# Side-chain substitutions in a nanobody against purine nucleoside phosphorylase

The surface this nanobody covers on bacterial purine nucleoside phosphorylase is a patchwork of helices and loops, with charged, aromatic and aliphatic side chains close together. Nothing here rests on measurement: all structures and effects are predictions.

Target: MSRPLSPAARAPRHRGARALFTGRDGGVSTGDHASLNLARHVGDDEAAVERNRALLAVEMGAPLVFVDQVHSADVHVLPSSGEVPVLTADALVTDRRDVALAIMVADCLPVLLSDPEAGVVAVAHAGRQGLLGGVLQNTVQAMQGRGARPERLEVSIGPSICGACYEVPESMREETAAQLPAARATTSWGTPALDLRAGAVAVLDAAGVPREAIAAEAPCTLEDERFFSYRRSSRTGRFAGVLRRE

Starting binder: EVQLQASGGGFVQPGGSLRLSCAASGYLSGYLTMGWFRQAPGKEREFVSAILLLRAGYTYYADSVKGRFTISRDNSKNTVYLQMNSLRAEDTATYYCAPSRGDDLSVDERFYLYWGQGTQVTVSS

Structure prediction before any mutation:
Amino acid sequence: MSRPLSPAARAPRHRGARALFTGRDGGVSTGDHASLNLARHVGDDEAAVERNRALLAVEMGAPLVFVDQVHSADVHVLPSSGEVPVLTADALVTDRRDVALAIMVADCLPVLLSDPEAGVVAVAHAGRQGLLGGVLQNTVQAMQGRGARPERLEVSIGPSICGACYEVPESMREETAAQLPAARATTSWGTPALDLRAGAVAVLDAAGVPREAIAAEAPCTLEDERFFSYRRSSRTGRFAGVLRRE
Amino acid sequence: EVQLQASGGGFVQPGGSLRLSCAASGYLSGYLTMGWFRQAPGKEREFVSAILLLRAGYTYYADSVKGRFTISRDNSKNTVYLQMNSLRAEDTATYYCAPSRGDDLSVDERFYLYWGQGTQVTVSS
């Protein structure tokens, strides 16, 4: 009935942690959400979402922890033990070994961060709003509060909409680029765009994460149908970046 | 600061048509989406349709209205339209428009701001 999950894209680092990015395959959802939809509030069958999350939890060897994502810069630092409530936030940080952190996306950046020496792991949802609002800076800061150091971080930016595809209004590009010049882009068809990955790399670099420690090559979710993409279809599922300390 | 005015409601017989307008009186820079929602008496507000504020015109529809409603945009007038055809009694509601800063949560009313007064649509014989 169920099958082992396969990672759709690699998370090439994260020593002492289990890391993966999911894709569309390996679940039980049908139709527009086929097949490994992880999101509850996108019009999918609740039982299918619960089954898909259970399959992923088996793959990770631990219960999954999600947040109610709202494109904020807020970070949920997990309690040191016990049950984890679902809070409204856009990033998760822990040093626990008994849970797997999950962050859901369909075009926005799923960012995995770890300090293998401090034993601290984090996941972050960085769309345009969260990135400009400081979600990655806040995540690094929260990890530092748990003993992590930026120079030791290992970072993976997973499948997401690329700068050649992420078309935005010209005024939005100019306002964004004023704050974050690295994000300025143009689509492959000549219209204003944002490169959120380049923006995220610049933010992490400024926070002290070495550039060589940031893996930012990943499939474009708009172009690669192995991944859910909201820009391709508004009725779609979500995939996740997942990170568990081992 | 953005102010939105929804208009064009009225009484119509089943099978009829109406066109709603949503005019913005301020800058929409920083907003990516314009959405239409509706609320019938005693019911929760529900998503109807959304359009990304892009040249390409990405559009989204609730299943209950797909094929009957069309959302469109006039960039020169800073106005979004909802063309409602083949209207049914269950389409009776107050219709609201609002902008959102995000583009991957466009069906979720929590991400829309500056809800105006709405415009009443009544479908009755």
């Amino acid at each position: 009935m169920s099958r082992p999950l396969s990672p759709a894209a690699r998370a090439p680092r994260h020593r002492g942690a289990r890391a993966l990015f999911t894709g569309r395959d390996g679940g039980v959802s049908t139709g527009d959400h086929a097949s490994l939809n992880l999101a509850r509030h996108v019009g999918d069958d609740e039982a299918a979402v619960e089954r898909n999350r259970a399959l992923l939890a088996v793959e990770m060897g631990a219960p999954l922890v999600f947040v109610d994502q709202v494109h904020s810069a807020d970070v949920h630092v997990l309690p040191s033990s016990g049950e984890v409530p679902v809070l409204t936030a856009d990033a998760l940080v822990t040093d626990r070994r008994d849970v797997a952190l999950a962050i859901m996306v369909a075009d926005c950046l799923p960012v995995l961060l770890s300090d293998p020496e401090a034993g601290v792991v984090a996941v972050a949802h960085a769309g345009r709003q969260g990135l400009l609002g400081g979600v990655l800076q806040n995540t690094v800061q929260a990890m530092q509060g748990r003993g992590a150091r930026p120079e030791r971080l290992e970072v993976s930016i997973g499948p997401s909409i690329c700068g050649a595809c992420y078309e935005v209004p010209e005024s939005m590009r100019e306002e964004t680029a004023a704050q974050l010049p690295a994000a300025r882009a143009t689509t492959s068809w000549g219209t204003p765009a944002l490169d959120l990955r380049a923006g995220a790399v610049a933010v992490l670099d400024a926070a002290g994460v070495p550039r060589e420690a940031i893996a930012a090559e990943a499939p474009c979710t708009l172009e690669d149908e192995r991944f859910f993409s909201y820009r391709r279809s508004s009725r779609t599922g979500r995939f996740a970046g997942v990170l568990r300390r081992e | 600061e953005v102010q939105l005015q929804a208009s064009g409601g009225g009484f119509v017989q089943p099978g009829g048509s109406l066109r709603l307008s949503c005019a913005a009186s301020g800058y929409l820079s920083g907003y990516l989406t314009m959405g239409w929602f509706r609320q019938a008496p005693g019911k929760e507000r529900e998503f109807v349709s959304a359009i990304l504020l892009l040249r390409a015109g990405y559009t989204y529809y609730a299943d209950s209205v797909k094929g009957r409603f069309t959302i469109s945009r006039d960039n020169s007038k800073n106005t979004v339209y909802l063309q409602m055809n083949s209207l049914r009694a269950e389409d009776t509601a107050t219709y609201y428009c609002a902008p959102s800063r995000g583009d991957d949560l466009s069906v979720d009313e929590r991400f829309y701001l500056y809800w105006g007064q709405g415009t009443q649509v009544t479908v009755s014989s």

Numbering runs sequentially along each chain and follows no antibody scheme. Initially, binder Leu32 and Leu54 rest against the target's Glu167–Pro169 loop, while the binder's CDR3 spans target Val70, His71, Gln129 and Tyr230. Binder Asp63, Asp103 and Arg110 form salt bridges with target Arg235, Arg231 and Asp68, respectively.

Each trial alters the binder and is compared with the parent, the best design so far.

## Trial 1: R55Q

With R55Q, affinity for the target will probably fall sharply. Binder Arg55, in CDR2, only grazes target Glu167, yet the variant has no reliable pose. Longer-range charge attraction may matter, but so slight a contact does not explain the loss.

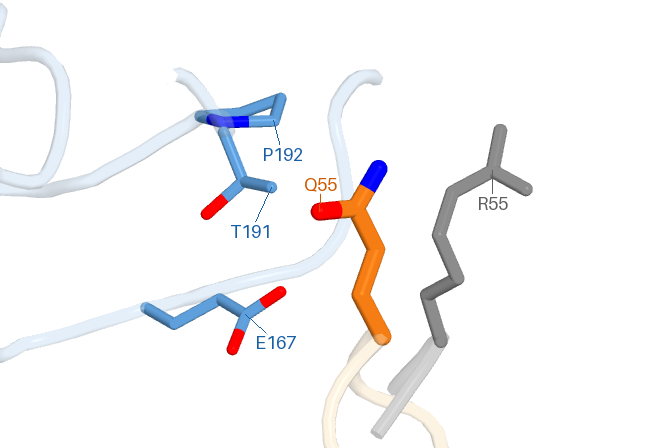
R55Q laid onto the parent's pose near target Glu167, with the old side chain gray, the new one orange and target residues blue. The close-ups each come from a single predicted structure, whose polar contacts are dashed; the description keeps to bonds found in a majority of the models.

## Trial 2: L32I

L32I gives a better binder, by prediction, and joins the parent. In CDR1, Leu32 packs against target Pro169, whereas isoleucine also reaches Val168 and Met172. Branching nearer the backbone seems to suit this hydrophobic patch. Elsewhere, binder Ser106 gains a backbone hydrogen bond to target Tyr230.

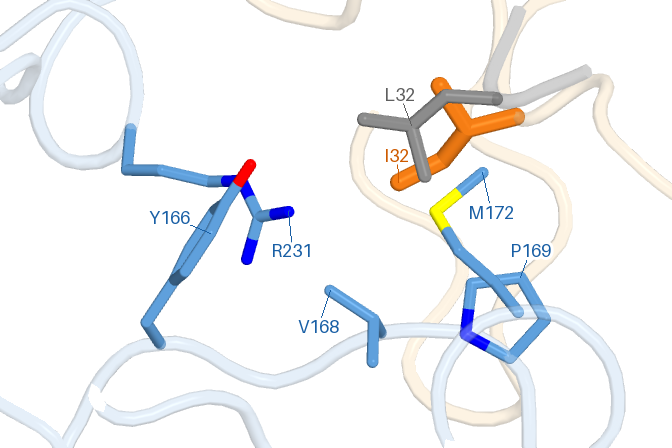
L32I beside target Val168, Pro169 and Met172.

## Trial 3: D103N/D104E

The D103N/D104E variant is expected to be far less able to bind. In the parent's CDR3, Asp103 pairs with target Arg231, while Asp104 hydrogen-bonds to target His71, packs against Tyr230 and makes a backbone hydrogen bond with Arg238. The variant cannot be placed with confidence. Neutralizing one aspartate or lengthening the other could be responsible.

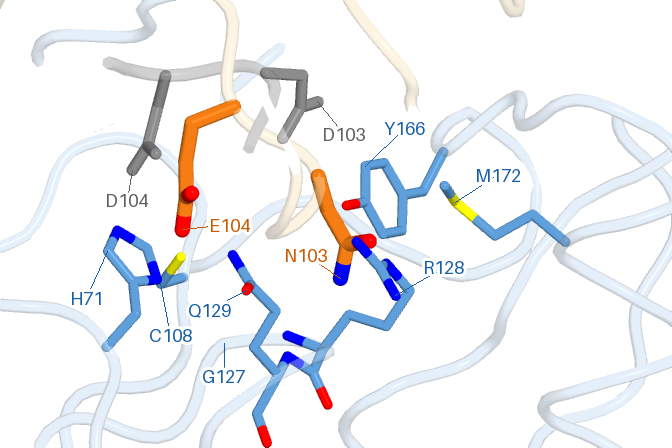
D103N/D104E laid onto the parent's pose near target His71, Gln129 and Tyr166.

## Trial 4: R101N

The model points to severely impaired binding for R101N. Binder Arg101, in CDR3, has a backbone hydrogen bond to target Arg128, and no dependable pose emerges with asparagine. Backbone bonding need not require arginine, so the contact alone is a poor explanation.

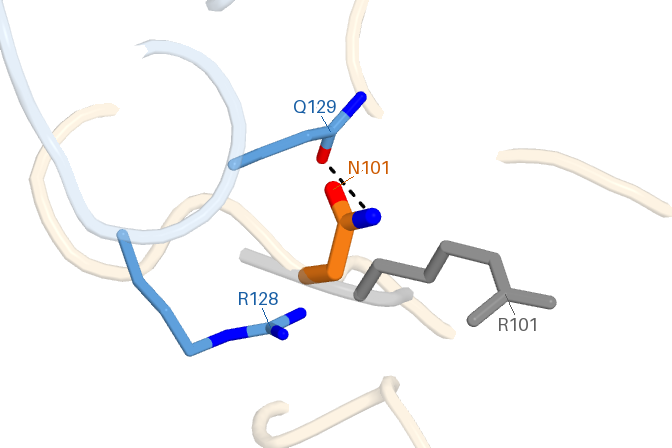
R101N with target Arg128 and Gln129.

## Trial 5: G102V

With G102V, affinity will probably increase, and the substitution is kept. Binder Gly102 scarcely meets target Gln129, while valine packs against target His71. Added nonpolar surface, and perhaps a stiffer CDR3, apparently outweigh the loss of backbone hydrogen bonds from binder Arg101 to Arg128 and binder Ser106 to Tyr230.

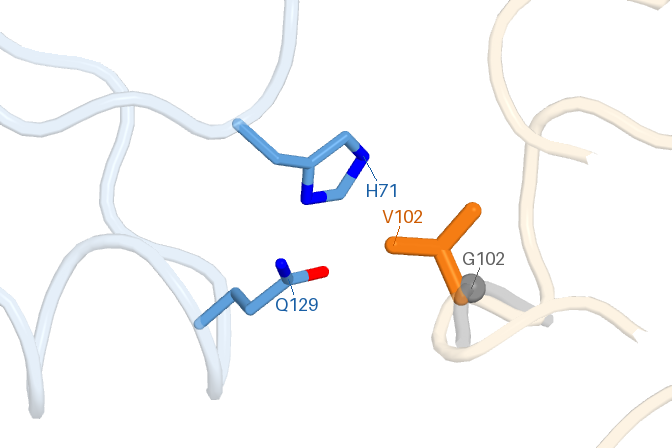
G102V near target His71 and Gln129.

## Trial 6: R101N with Val102 present

R101N on the new parent yields a worse predicted binder. Arg101 now only brushes target Arg128, Gln129 and Met172. Asparagine makes a backbone hydrogen bond with Arg128 and a hydrogen bond with Gln129, but binder Ile32 loses its packing on target Val168. The penalty is milder than before, yet new hydrogen bonds evidently do not guarantee improvement.

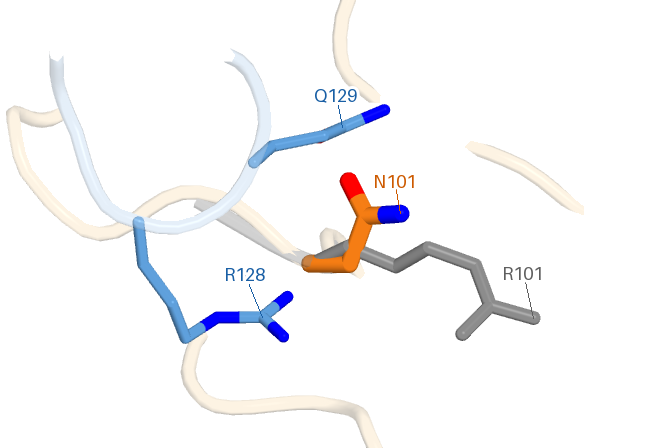
R101N in the Val102 parent, with target Arg128 and Gln129.

## Trial 7: R101W/D104L

R101W/D104L is thought to leave the binder much less able to bind. Tryptophan replaces the lightly touching Arg101, and leucine cannot reproduce Asp104's hydrogen bond to target His71. No trustworthy pose results, and the effects of added bulk and lost polarity cannot be separated.

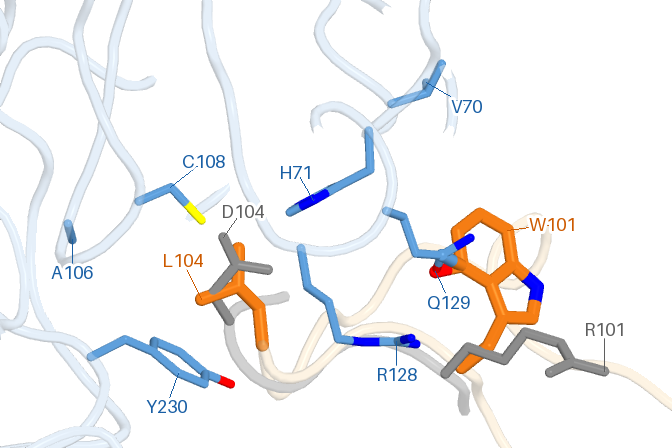
R101W/D104L among target His71, Arg128, Gln129 and Tyr230.

## Trial 8: D103G/S106T

Modelling of D103G/S106T indicates greatly impaired binding. Binder Asp103 hydrogen-bonds to and packs on target Tyr166 besides pairing with Arg231, and binder Ser106 hydrogen-bonds to and packs on target Tyr230. The variant's placement is uncertain. Deleting the carboxylate is a plausible cause, though threonine's extra methyl may contribute.

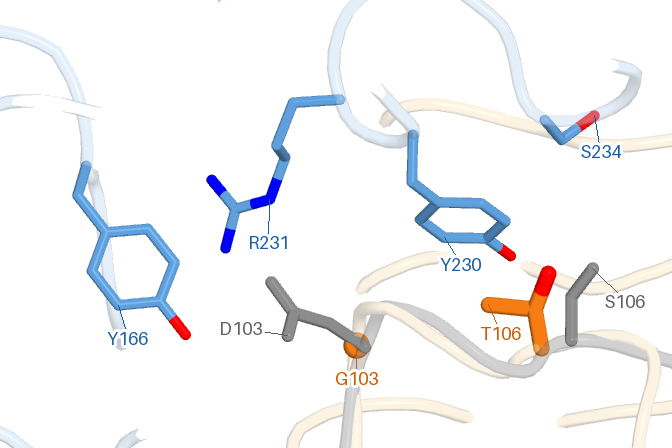
D103G/S106T laid onto the parent's pose near target Tyr166, Tyr230 and Arg231.

## Trial 9: S29T

With S29T, affinity will probably stay put. Serine and threonine at this CDR1 position both just skim target Ser171, so the added methyl seems to find little to do. The parent keeps serine.

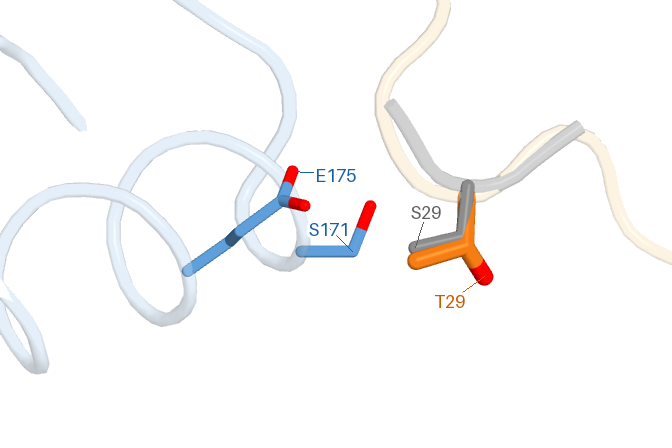
S29T near target Ser171 and Glu175.

## Trial 10: V107Y

V107Y brings essentially no change in predicted binding and is not adopted. Binder Val107, in CDR3, grazes target His41. Tyrosine extends to Val42, Tyr230 and Arg238 as well, but touches each only lightly, which may be why its bulk earns nothing. Binder Ser106 regains its backbone hydrogen bond to Tyr230 without evident benefit.

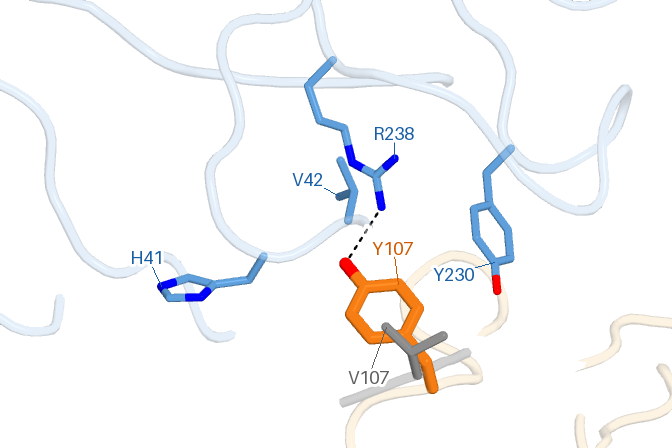
V107Y with target His41, Val42, Tyr230 and Arg238.

## Trial 11: S29Y/D104L

The S29Y/D104L variant is expected to be far less able to bind. Binder Tyr29 packs on target Ser171 and Glu175, improving on serine's faint contact. Binder Leu104 packs on target Asp107, Cys108 and Tyr230, but the aspartate's bonds to His71 and Arg238 are gone. Both variants containing D104L fare badly, suggesting that packing cannot replace those polar contacts, although neither isolates the substitution.

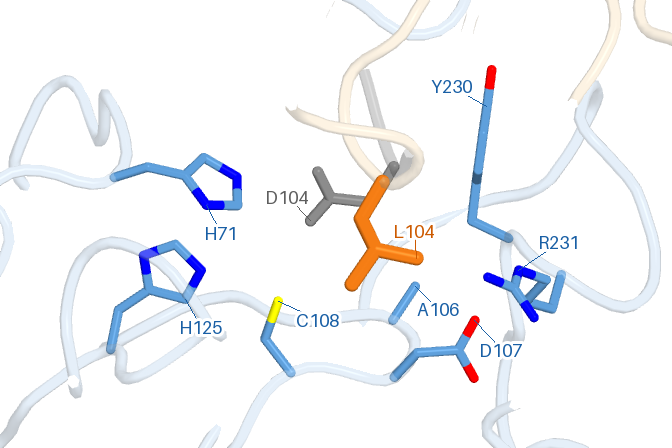
D104L among target His71, Asp107, Cys108 and Tyr230.

## Trial 12: L52I/Y58R

For L52I/Y58R, the model reports impaired binding. Both original CDR2 residues pack against target Arg231. Ile52 nearly loses that contact, while Arg58 hydrogen-bonds to the backbone of target Arg231 and Arg232 and packs on the latter. Binder Arg101 gains packing on target Gln129, but binder Asp103 loses its hydrogen bond to target Tyr166. Looser packing on Arg231, or positive charge beside target arginines, could account for the decline.

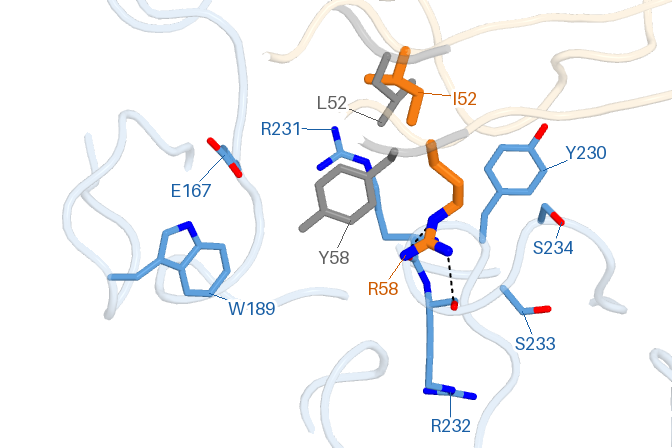
L52I/Y58R near target Arg231 and Arg232.

## Trial 13: G30S/F111L

With G30S/F111L, affinity will probably rise, and both substitutions enter the parent. In CDR1, Gly30 only brushes target Arg128, Ser171, Met172 and Glu175, whereas serine hydrogen-bonds to Glu175. In CDR3, Leu111 preserves phenylalanine's packing on target Val70 and His71, so a ring appears unnecessary. The new hydrogen bond is an appealing explanation, but credit belongs to the pair.

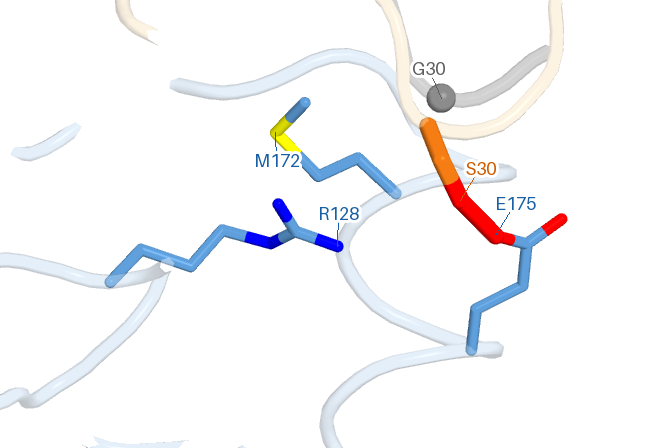
G30S with target Arg128, Met172 and Glu175.

## Trial 14: D103V

D103V makes a much worse predicted binder. Asp103's contacts with target Tyr166 and Arg231 vanish, and the nanobody adopts a different pose, with Val103 packing on target Phe21 and bonding to it backbone to backbone. This lone substitution is the clearest evidence that the aspartate helps hold the original pose.

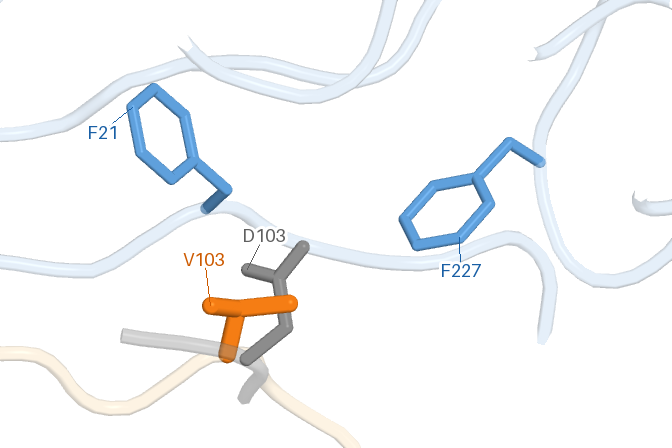
D103V with the parent laid onto the new pose, near target Phe21 and Phe227.

## Trial 15: Y58L/L113D

Y58L/L113D is thought to leave the binder better able to bind, and both substitutions are kept. Binder Tyr58 by now hardly touches target Arg231, while leucine packs against it, plausibly suiting the arginine's aliphatic stem. Position 113, in CDR3, has no persistent target contact as either leucine or aspartate, though an indirect contribution cannot be excluded.

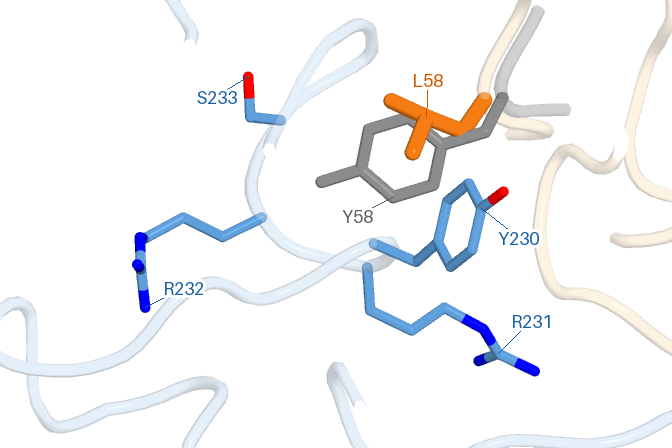
Y58L beside target Tyr230 and Arg231.

## Trial 16: S29G/S106G

The model shows roughly unaltered binding for S29G/S106G, and the parent stands. Binder Gly29 retains serine's backbone hydrogen bond to target Ser171 but loses the one to Met172. Gly106 gives up target Tyr230, as does the backbone bond from binder Leu105, and binder Asp104 loses its bond to target His71. New packing may compensate: binder Tyr27, Ser30 and Leu58 settle against target Ser171, Met172 and Tyr230, respectively.

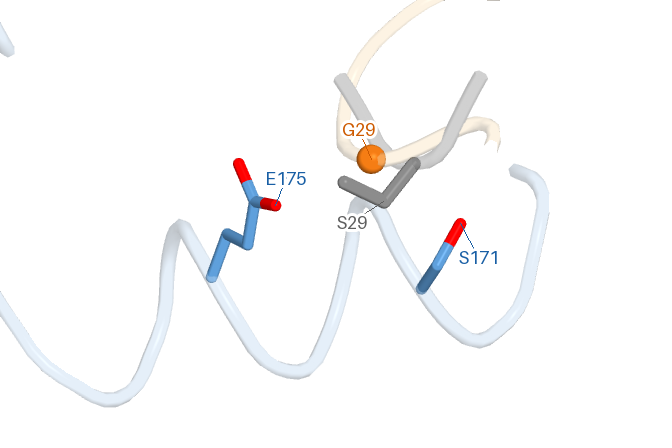
S29G near target Ser171 and Glu175.

## The final design and what the target wants

The best design is the trial 15 variant, carrying G30S/L32I/Y58L/G102V/F111L/L113D. It has a confidently modelled interface and is predicted to bind far better than the starting nanobody.

Final binder: EVQLQASGGGFVQPGGSLRLSCAASGYLSSYITMGWFRQAPGKEREFVSAILLLRAGLTYYADSVKGRFTISRDNSKNTVYLQMNSLRAEDTATYYCAPSRVDDLSVDERLYDYWGQGTQVTVSS

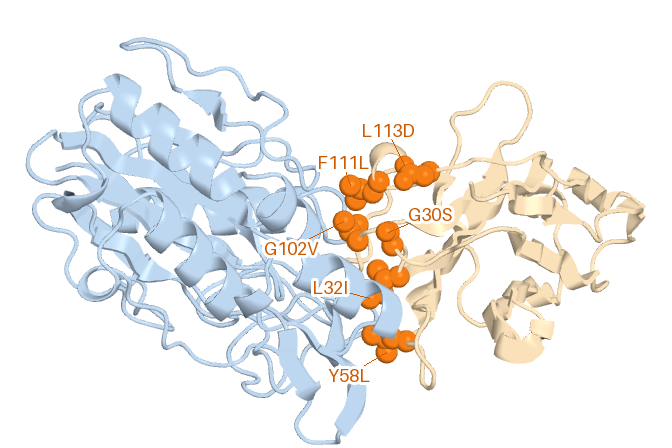
The final complex, with the target pale blue, the binder pale orange and side chains that differ from the start as orange spheres.

The predictions favor a polar CDR3 center surrounded by compact hydrophobic side chains. Binder Asp103, facing target Tyr166 and Arg231, is the best-supported anchor. Asp104 beside target His71 and Tyr230 also looks worth keeping, although it is only ever replaced alongside another residue. Binder Arg55 and Arg101 are preferred to the amides tried, for reasons their contacts leave unclear. The salt bridges from binder Asp63 to target Arg235 and binder Arg110 to target Asp68 persist but are untested.

Around that center, the predictions favor isoleucine at binder position 32 for the target's Val168, Pro169 and Met172, and valine at 102 for His71 and Gln129. Evidence from paired substitutions supports serine at 30 for target Glu175, and leucines at 58 for Arg231 and at 111 for Val70 and His71. Binder positions 29 and 107 tolerate some change.

The predictions argue against removing or lengthening the central aspartates, and against trading packing on target Arg231 for more positive charge. Extra contacts alone do not ensure better predicted binding.